The target was a thioredoxin family protein from Desulfobulbaceae.

Target sequence: MALKLELFSSPACGKCDQVKKKLQKIADQSEGAIEFTVVNILQEMDYALKLGVLSTPAIAVNGKTAAFGLPDMEELEKILADHLTGGVE

Starting nanobody, numbered sequentially along the chain: QVQLVETGGGLVQAGGSLRLSCAASGNTSRIFLMGWYRQAPGKQRELVAAYDRGGRINYADSVQGRFTISRDNAKNAVYLQMNSLTPEDTAVYFCNAIARSPYDPDMLEFYWGQGTQVTVSS

Modelled complex:
């Protein structure tokens, strides 16, 4: 079961490209364990508001907001391990 | 970096058993999870079993009760005992390790073995 990782972005977000490239590289090496998508908040405003996303960049994991700003990789490690070995999704 | 080597694949009749082995070498201290994935032709690679640093274990529903993952920390090895095999288990099996990058604190690294073919004939 793949971990769904979403990056919330917008055209005006100066840091989103850096975060996107980093997360895409992680997802690419995962061979399908991480399903990475980019959500444009201007096109998905209802979804972004449902998750409490008011600015970019922001990250959701399995449909729940996990971080605002640049990702904390220690937190992502814990989320990934919980997803793969024992946590509630 | 980390290198993973799988052994133990082969051809087996339905109902039979196989044991896969995966040895990790190199900079293994940053590994926080190891596991087995499999990929059948035309399908996505799927998790079979995982074992994390804290000792938590998970299995795919399709193999629960038939497959057992185990670990030998002294040898940095992980094993997959596969019992009651069926033709639906036919796939290339890949050993996986996930680690924090020693070079970039903002990166995780996925490591994969070369894969070992398991073929279950009816």
């Amino acid at each position: 079961m793949a971990l769904k990782l979403e990056l919330f972005s917008s055209p005006a977000c100066g840091k989103c490209d850096q975060v996107k490239k980093k997360l895409q590289k992680i997802a690419d090496q995962s061979e399908g364990a991480i399903e990475f998508t980019v959500v444009n908040i201007l096109q998905e405003m209802d979804y972004a508001l449902k998750l409490g996303v008011l600015s970019t960049p922001a990250i959701a994991v399995n449909g729940k907001t996990a971080a605002f700003g640049l990702p904390d990789m220690e937190e992502l490690e814990k989320i990934l391990a919980d997803h793969l070995t024992g946590g509630v999704e | 970096q980390v290198q993973l080597v799988e052994t133990g694949g082969g051809l087996v009749q339905a109902g039979g058993s196989l044991r896969l082995s995966c040895a990790a070498s190199g900079n293994t201290s940053r590994i926080f999870l190891m596991g087995w994935y499999r990929q059948a032709p035309g399908k996505q690679r799927e998790l079979v079993a995982a074992y994390d640093r804290g000792g938590r274990i998970n299995y795919a529903d399709s193999v629960q009760g038939r497959f057992t993952i185990s670990r030998d920390n002294a040898k940095n090895a992980v094993y997959l005992q596969m019992n009651s095999l069926t033709p639906e288990d036919t796939a290339v099996y890949f050993c996986n390790a996930i680690a924090r990058s020693p070079y970039d604190p903002d990166m995780l690294e996925f490591y994969w073995g070369q894969g070992t073919q398991v073929t279950v004939s009816s």

Every structure and binding effect described here was predicted by computation, and none was measured.

Applied to the starting binder, R56K and M107E were predicted to be highly detrimental to binding. R56 in CDR2 had formed a salt bridge with target D82 and rested against T85, while M107 in CDR3 lay along target K22, K25 and I26. The mutant could not be placed reliably. Lysine shortens the reach of the charge and glutamate replaces a hydrophobic side chain, so either could have been responsible.

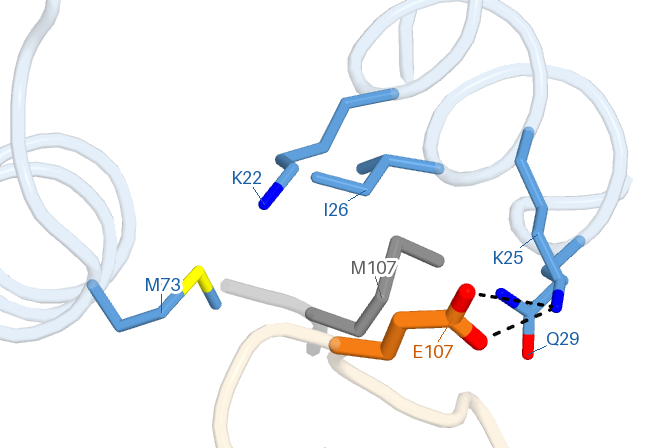
Binder edit M107E near target K22, K25 and I26, with the old side chain gray, the new one orange and target residues blue. Throughout, dashed lines are the polar contacts of just the one model drawn; the description keeps to bonds found in a majority of the models.

Grafting P105T onto the starting binder improved its predicted grip. The CDR3 proline had only grazed target M73, the threonine made no lasting contact, and binder L108 lost its backbone hydrogen bond to target Q29. These contacts did not explain the gain, though removing the proline may have let the loop settle differently. This mutant became the running best.

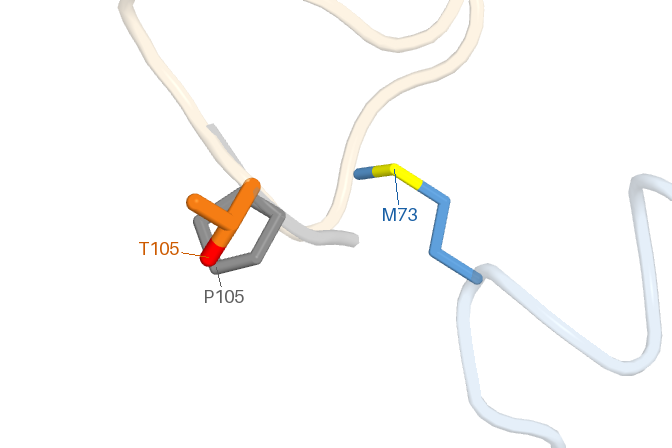
Binder edit P105T beside target M73.

With N58T, predicted binding deteriorated sharply versus the running best. N58 in CDR2 had hydrogen-bonded to the backbone of target L84 and leaned on T85, at the end of a helix. The mutant had no dependable binding position. Threonine is shorter and branches close to the backbone, which may have suited that hydrogen bond poorly.

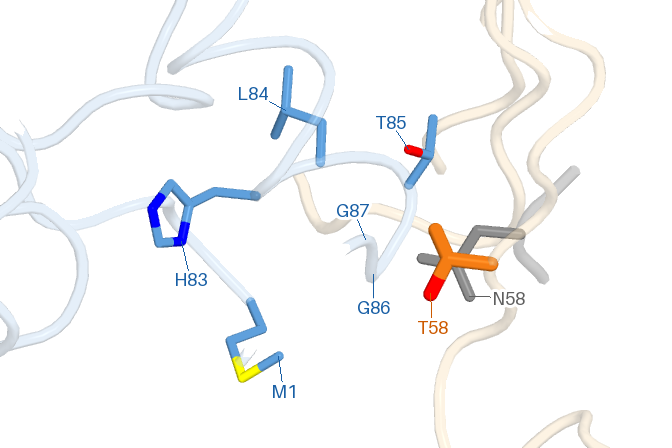
Binder edit N58T near target L84 and T85.

Relative to the running best, A50S made the predicted interaction much weaker. A50 in CDR2 had brushed target L84 and T85. The serine added a hydrogen bond to the L84 backbone, and binder L108 regained its bond to target Q29. The extra bonds did not account for the loss, but a hydroxyl beside a leucine may have cost more in shed water than it returned.

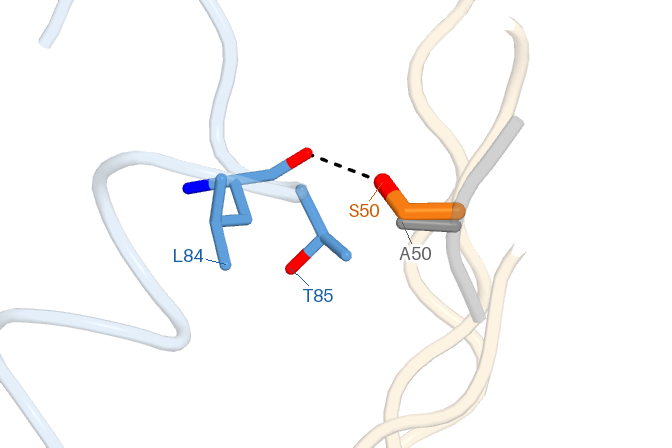
Binder edit A50S beside target L84 and T85.

F32M and N58M together were predicted to be very damaging to binding. F32 in CDR1 had rested against target E77, and binder N58 had supplied its hydrogen bond to the target L84 backbone. No trustworthy complex emerged. Methionine's side chain cannot donate that bond, although the lost aromatic ring could also have mattered.

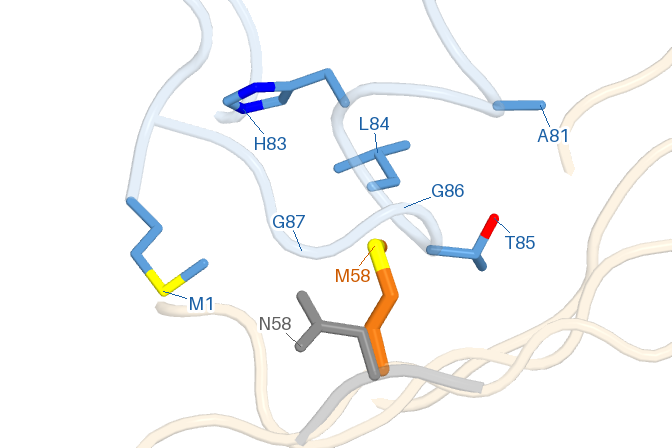
Binder edit N58M near target L84 and T85, with the mutant laid onto the earlier pose.

Introducing R56H and I57S into the running best greatly loosened its predicted grip. In CDR2, R56 had paired with target D82, while I57 made only glancing contact with target T85. The mutant's placement was uncertain. Histidine is shorter than arginine and mostly uncharged, so a broken salt bridge was plausible, but this was not separated from the effect of I57S.

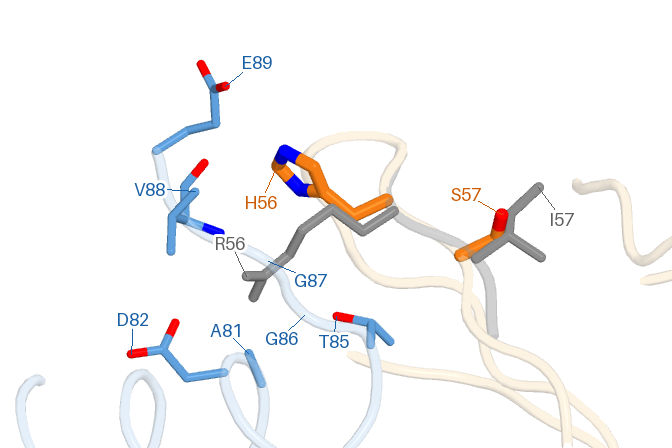
Binder edits R56H and I57S near target D82 and T85.

With N58S, computed binding declined versus the running best. The serine kept both the hydrogen bond to the target L84 backbone and the contact with T85, and the loss was smaller than with threonine. A small polar group apparently could stand in here, though the asparagine amide probably fitted the helix end better.

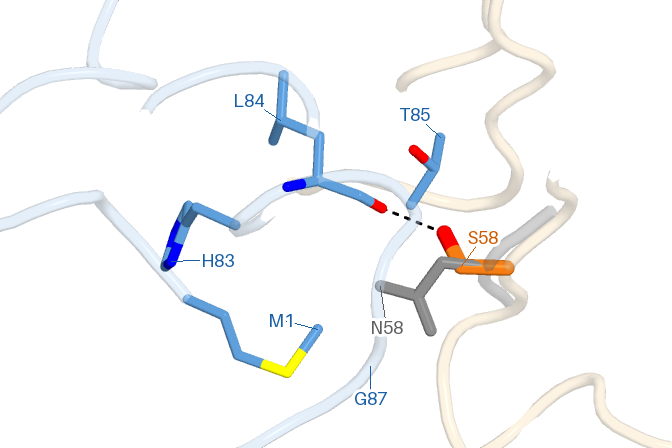
Binder edit N58S near target L84 and T85.

Compared with the running best, I98L and D106S made the predicted interaction weaker. In CDR3, I98 had sat against target L80, whereas the leucine only skimmed L84. D106 had no consistent partner in the running best, and the serine gained a hydrogen bond to target K22. That bond did not rescue the pair, and the share of the lost L80 contact was unclear.

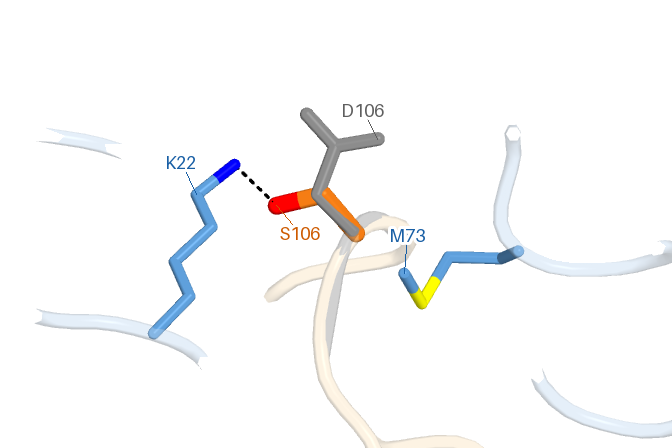
Binder edit D106S near target K22 and M73.

Applied alone, D106S was predicted to be detrimental to binding. This time the serine merely brushed target K22 and M73. Binder L108 shifted from target I26 to L80 and recovered its backbone bond to Q29. The serine was therefore enough to cause a loss without I98L, perhaps through its effect on the shape of CDR3.

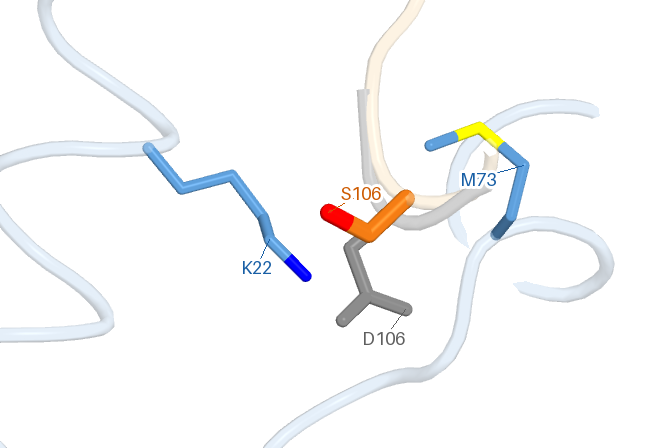
Binder edit D106S, made alone, near target K22 and M73.

Grafting I98V and L108R onto the running best severely weakened its predicted hold. These CDR3 residues had covered a hydrophobic patch on the target, I98 meeting L80 and L108 meeting I26 and L76. The mutant found no reliable pose. Valine offers less surface and arginine would bring a charge into the patch, so both edits could have undermined it.

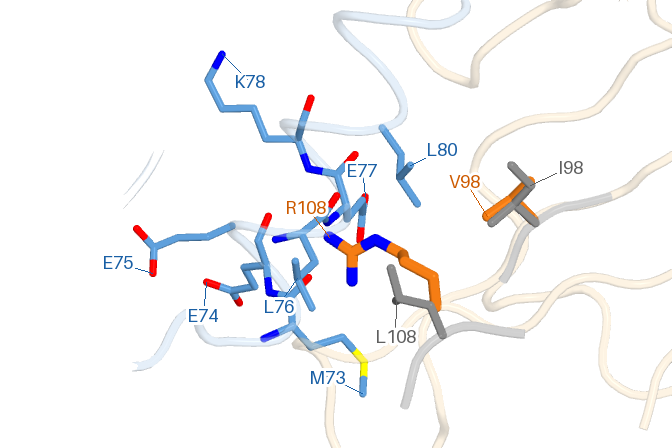
Binder edits L108R and I98V near target L76, E77 and L80, with the mutant laid onto the earlier pose.

With D106P and E109L, predicted binding improved over the running best. The proline lightly touched target K25, I26 and Q29, and the leucine grazed Q29 as the glutamate had. Elsewhere, binder T105 gained contact with target K25, M107 with L70 and A50 with L84, while R100 left M73. Losing the negative charges and stiffening CDR3 may have reseated the loop. Both edits were carried forward.

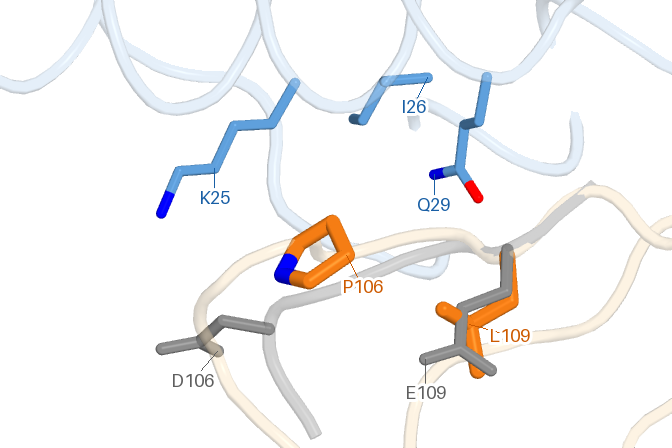
Binder edits D106P and E109L near target K25, I26 and Q29, with the old binder laid onto the new pose.

Relative to the new running best, A50H made the modelled interaction far weaker. The binder's alanine now sat directly against target L84, and with histidine the complex could not be modelled with confidence. A bulky, polar ring probably did not fit a space suited to a methyl group.

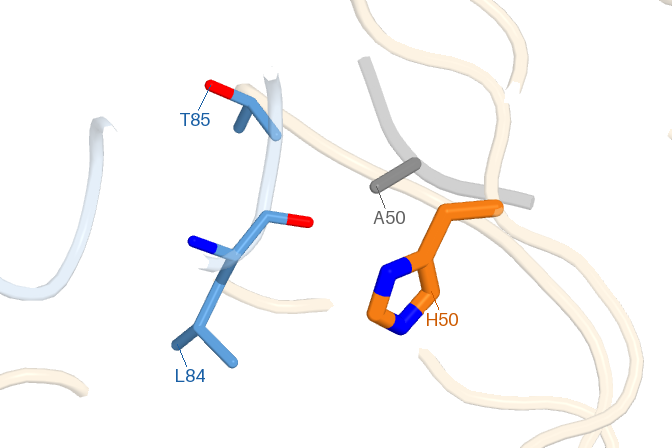
Binder edit A50H beside target L84 and T85.

Applied together, T105W and F110N were predicted to be strongly detrimental. In CDR3, T105 had leaned on target K25, while F110 lay against target Q29, S30, I34 and L80 and hydrogen-bonded to Q29 through its backbone. No convincing pose remained. Asparagine could hardly replace that broad nonpolar surface, though the added bulk of tryptophan may also have interfered.

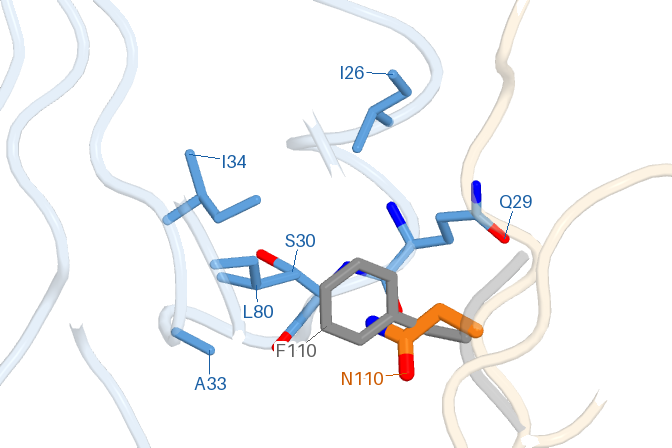
Binder edit F110N near target Q29, S30, I34 and L80, with the mutant laid onto the earlier pose.

Adding L33W and L108F to the running best markedly loosened its predicted grip. L33 in CDR1 had nestled against target A81, L84 and T85. Binder L108 had touched target L76 and made a backbone hydrogen bond to Q29. The mutant lacked a credible placement, suggesting that at least one of these sites had no room for an aromatic ring.

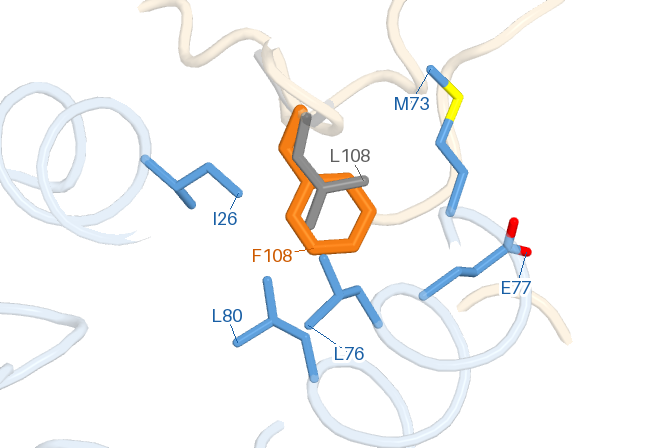
Binder edit L108F near target I26, L76 and L80, with the mutant laid onto the earlier pose.

With L109E, which restored the original glutamate, predicted binding deteriorated. Either residue only skimmed target Q29. However, binder A50 lost contact with target L84, T105 lost K25, and R100 moved from E74 back to M73, undoing much of the earlier rearrangement. The leucine therefore mattered in the presence of P106, probably through an indirect effect on how the binder sat.

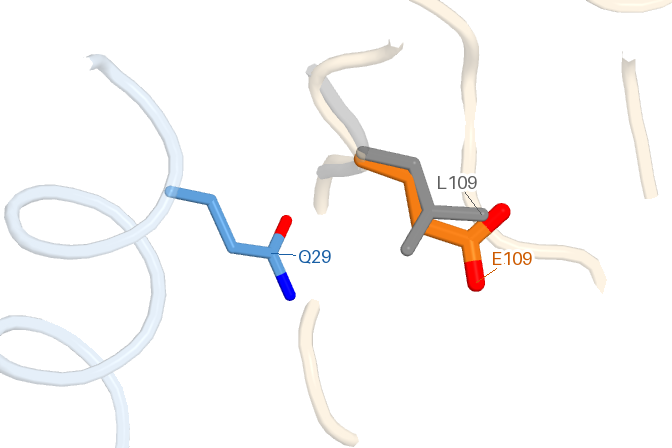
Binder edit L109E beside target Q29.

Relative to the running best, R100Q and L108I made the predicted interaction stronger. In CDR3, R100 had touched target E74 and formed a salt bridge with E77, whereas the glutamine hydrogen-bonded to E77 and rested on M73. The isoleucine kept the backbone bond to target Q29 and extended its hydrophobic contact from L76 to I26 and L80. Binder F32 also reached target L80, while F110 left it. Better filling of the patch was a plausible cause, but neither edit was tested alone. Both were carried forward.

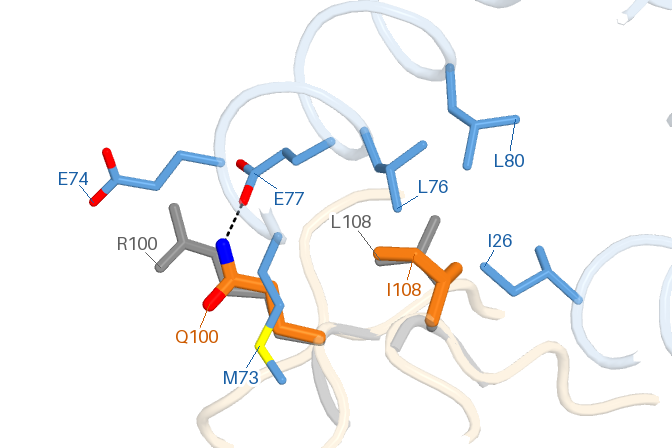
Binder edits L108I and R100Q near target I26, M73, L76, E77 and L80.

Applied to this binder, L33W and Q100Y were predicted to be very harmful to binding. L33 had fitted against target A81, L84 and T85, and Q100 had engaged target M73 and E77. The mutant's position was unresolved. Tryptophan at binder position 33 had again accompanied a large loss, which suggested crowding, although it was never tried on its own.

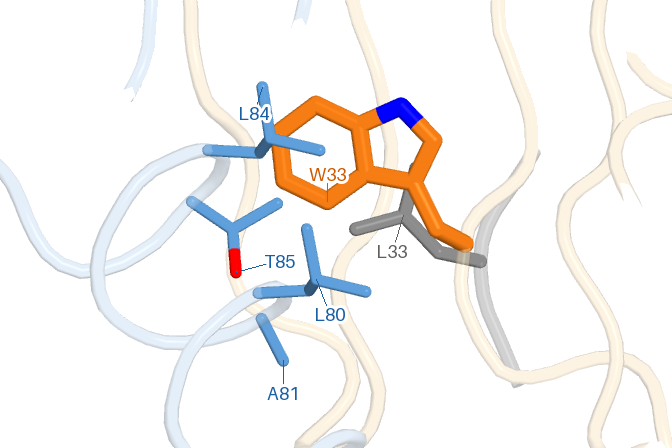
Binder edit L33W near target A81, L84 and T85, with the mutant laid onto the earlier pose.

Grafting L33N and Y51N onto the running best greatly reduced its predicted grip. Binder L33 had provided a nonpolar surface for target A81, L84 and T85, while Y51 in CDR2 scarcely reached T85. No dependable complex resulted. An amide may have been too polar for the leucine's site, and removing the tyrosine could have disturbed the binder's own structure.

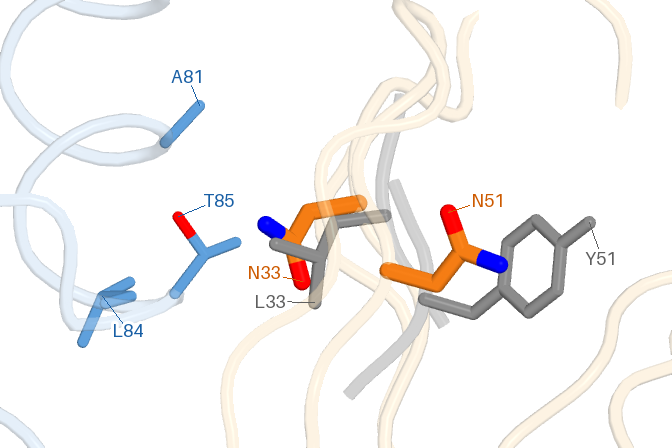
Binder edits L33N and Y51N near target A81, L84 and T85.

With A50T and L109I, predicted binding fell steeply versus the running best. The threonine exchanged alanine's nonpolar contact with target L84 for a hydrogen bond to its backbone, while the isoleucine grazed target Q29 as leucine had. The resemblance to A50S pointed toward binder position 50, though L109I could not be excluded.

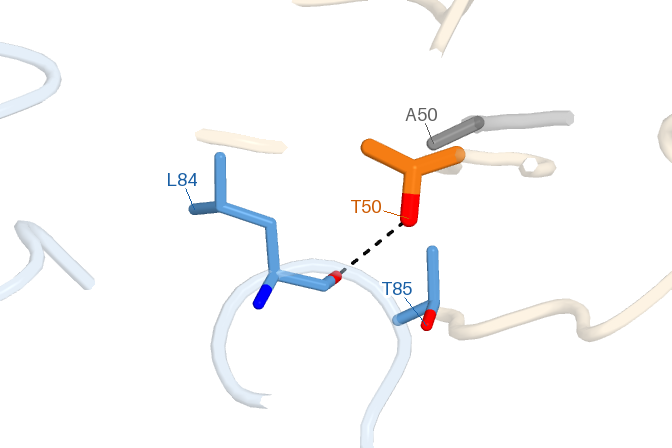
Binder edit A50T beside target L84 and T85.

The best design overall carried R100Q, P105T, D106P, L108I and E109L, all in CDR3. It was predicted to bind far better than the starting nanobody, and its interface was modelled with confidence.

Final sequence: QVQLVETGGGLVQAGGSLRLSCAASGNTSRIFLMGWYRQAPGKQRELVAAYDRGGRINYADSVQGRFTISRDNAKNAVYLQMNSLTPEDTAVYFCNAIAQSPYDTPMILFYWGQGTQVTVSS

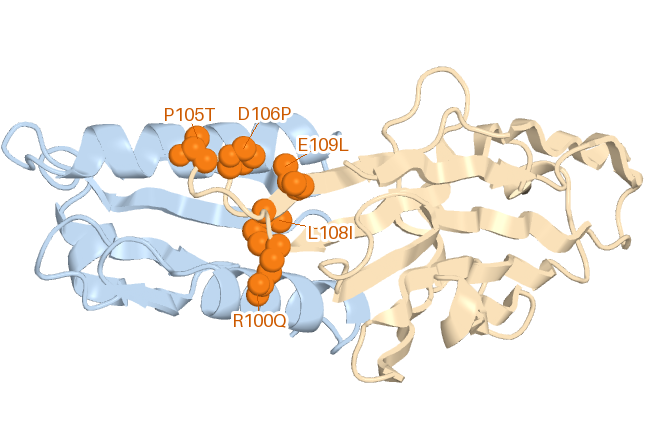
The whole final complex, with the target pale blue, the binder pale orange and the side chains that differ from the start as orange spheres.

The predictions favored a binder that covered the target's hydrophobic helix surfaces with closely fitting side chains. Binder I108 met target I26, L76 and L80, flanked by F32 against E77 and L80, F110 against Q29, S30 and I34, and M107 against L70, D72, M73 and L76. Around target L84, the preferred residues were leucine at binder position 33 and a small, nonpolar alanine at 50.

Polar contacts framed that surface. At one helix end, the predictions favored binder N58 bonding to the target L84 backbone, and retained D52 bonding to T85 and R56 pairing with D82. Target Q29 took hydrogen bonds involving binder I108, F110 and W112. Binder R45 and D104 formed salt bridges with target E31 and K22, respectively, though neither was varied. A neutral glutamine at binder position 100 sufficed for target E77. The best CDR3 also had threonine at 105, proline at 106 and leucine rather than glutamate at 109, which probably helped by positioning the loop.

The predictions argued against larger or polar residues at binder position 50, replacement of N58, and serine at 106. On the less certain evidence of paired edits, they also disfavored replacing R56, putting aromatic rings at 33 or 108, and placing polar or charged groups at 33, 107, 108 or 110. An added hydrogen bond was not in itself a sign of better predicted binding.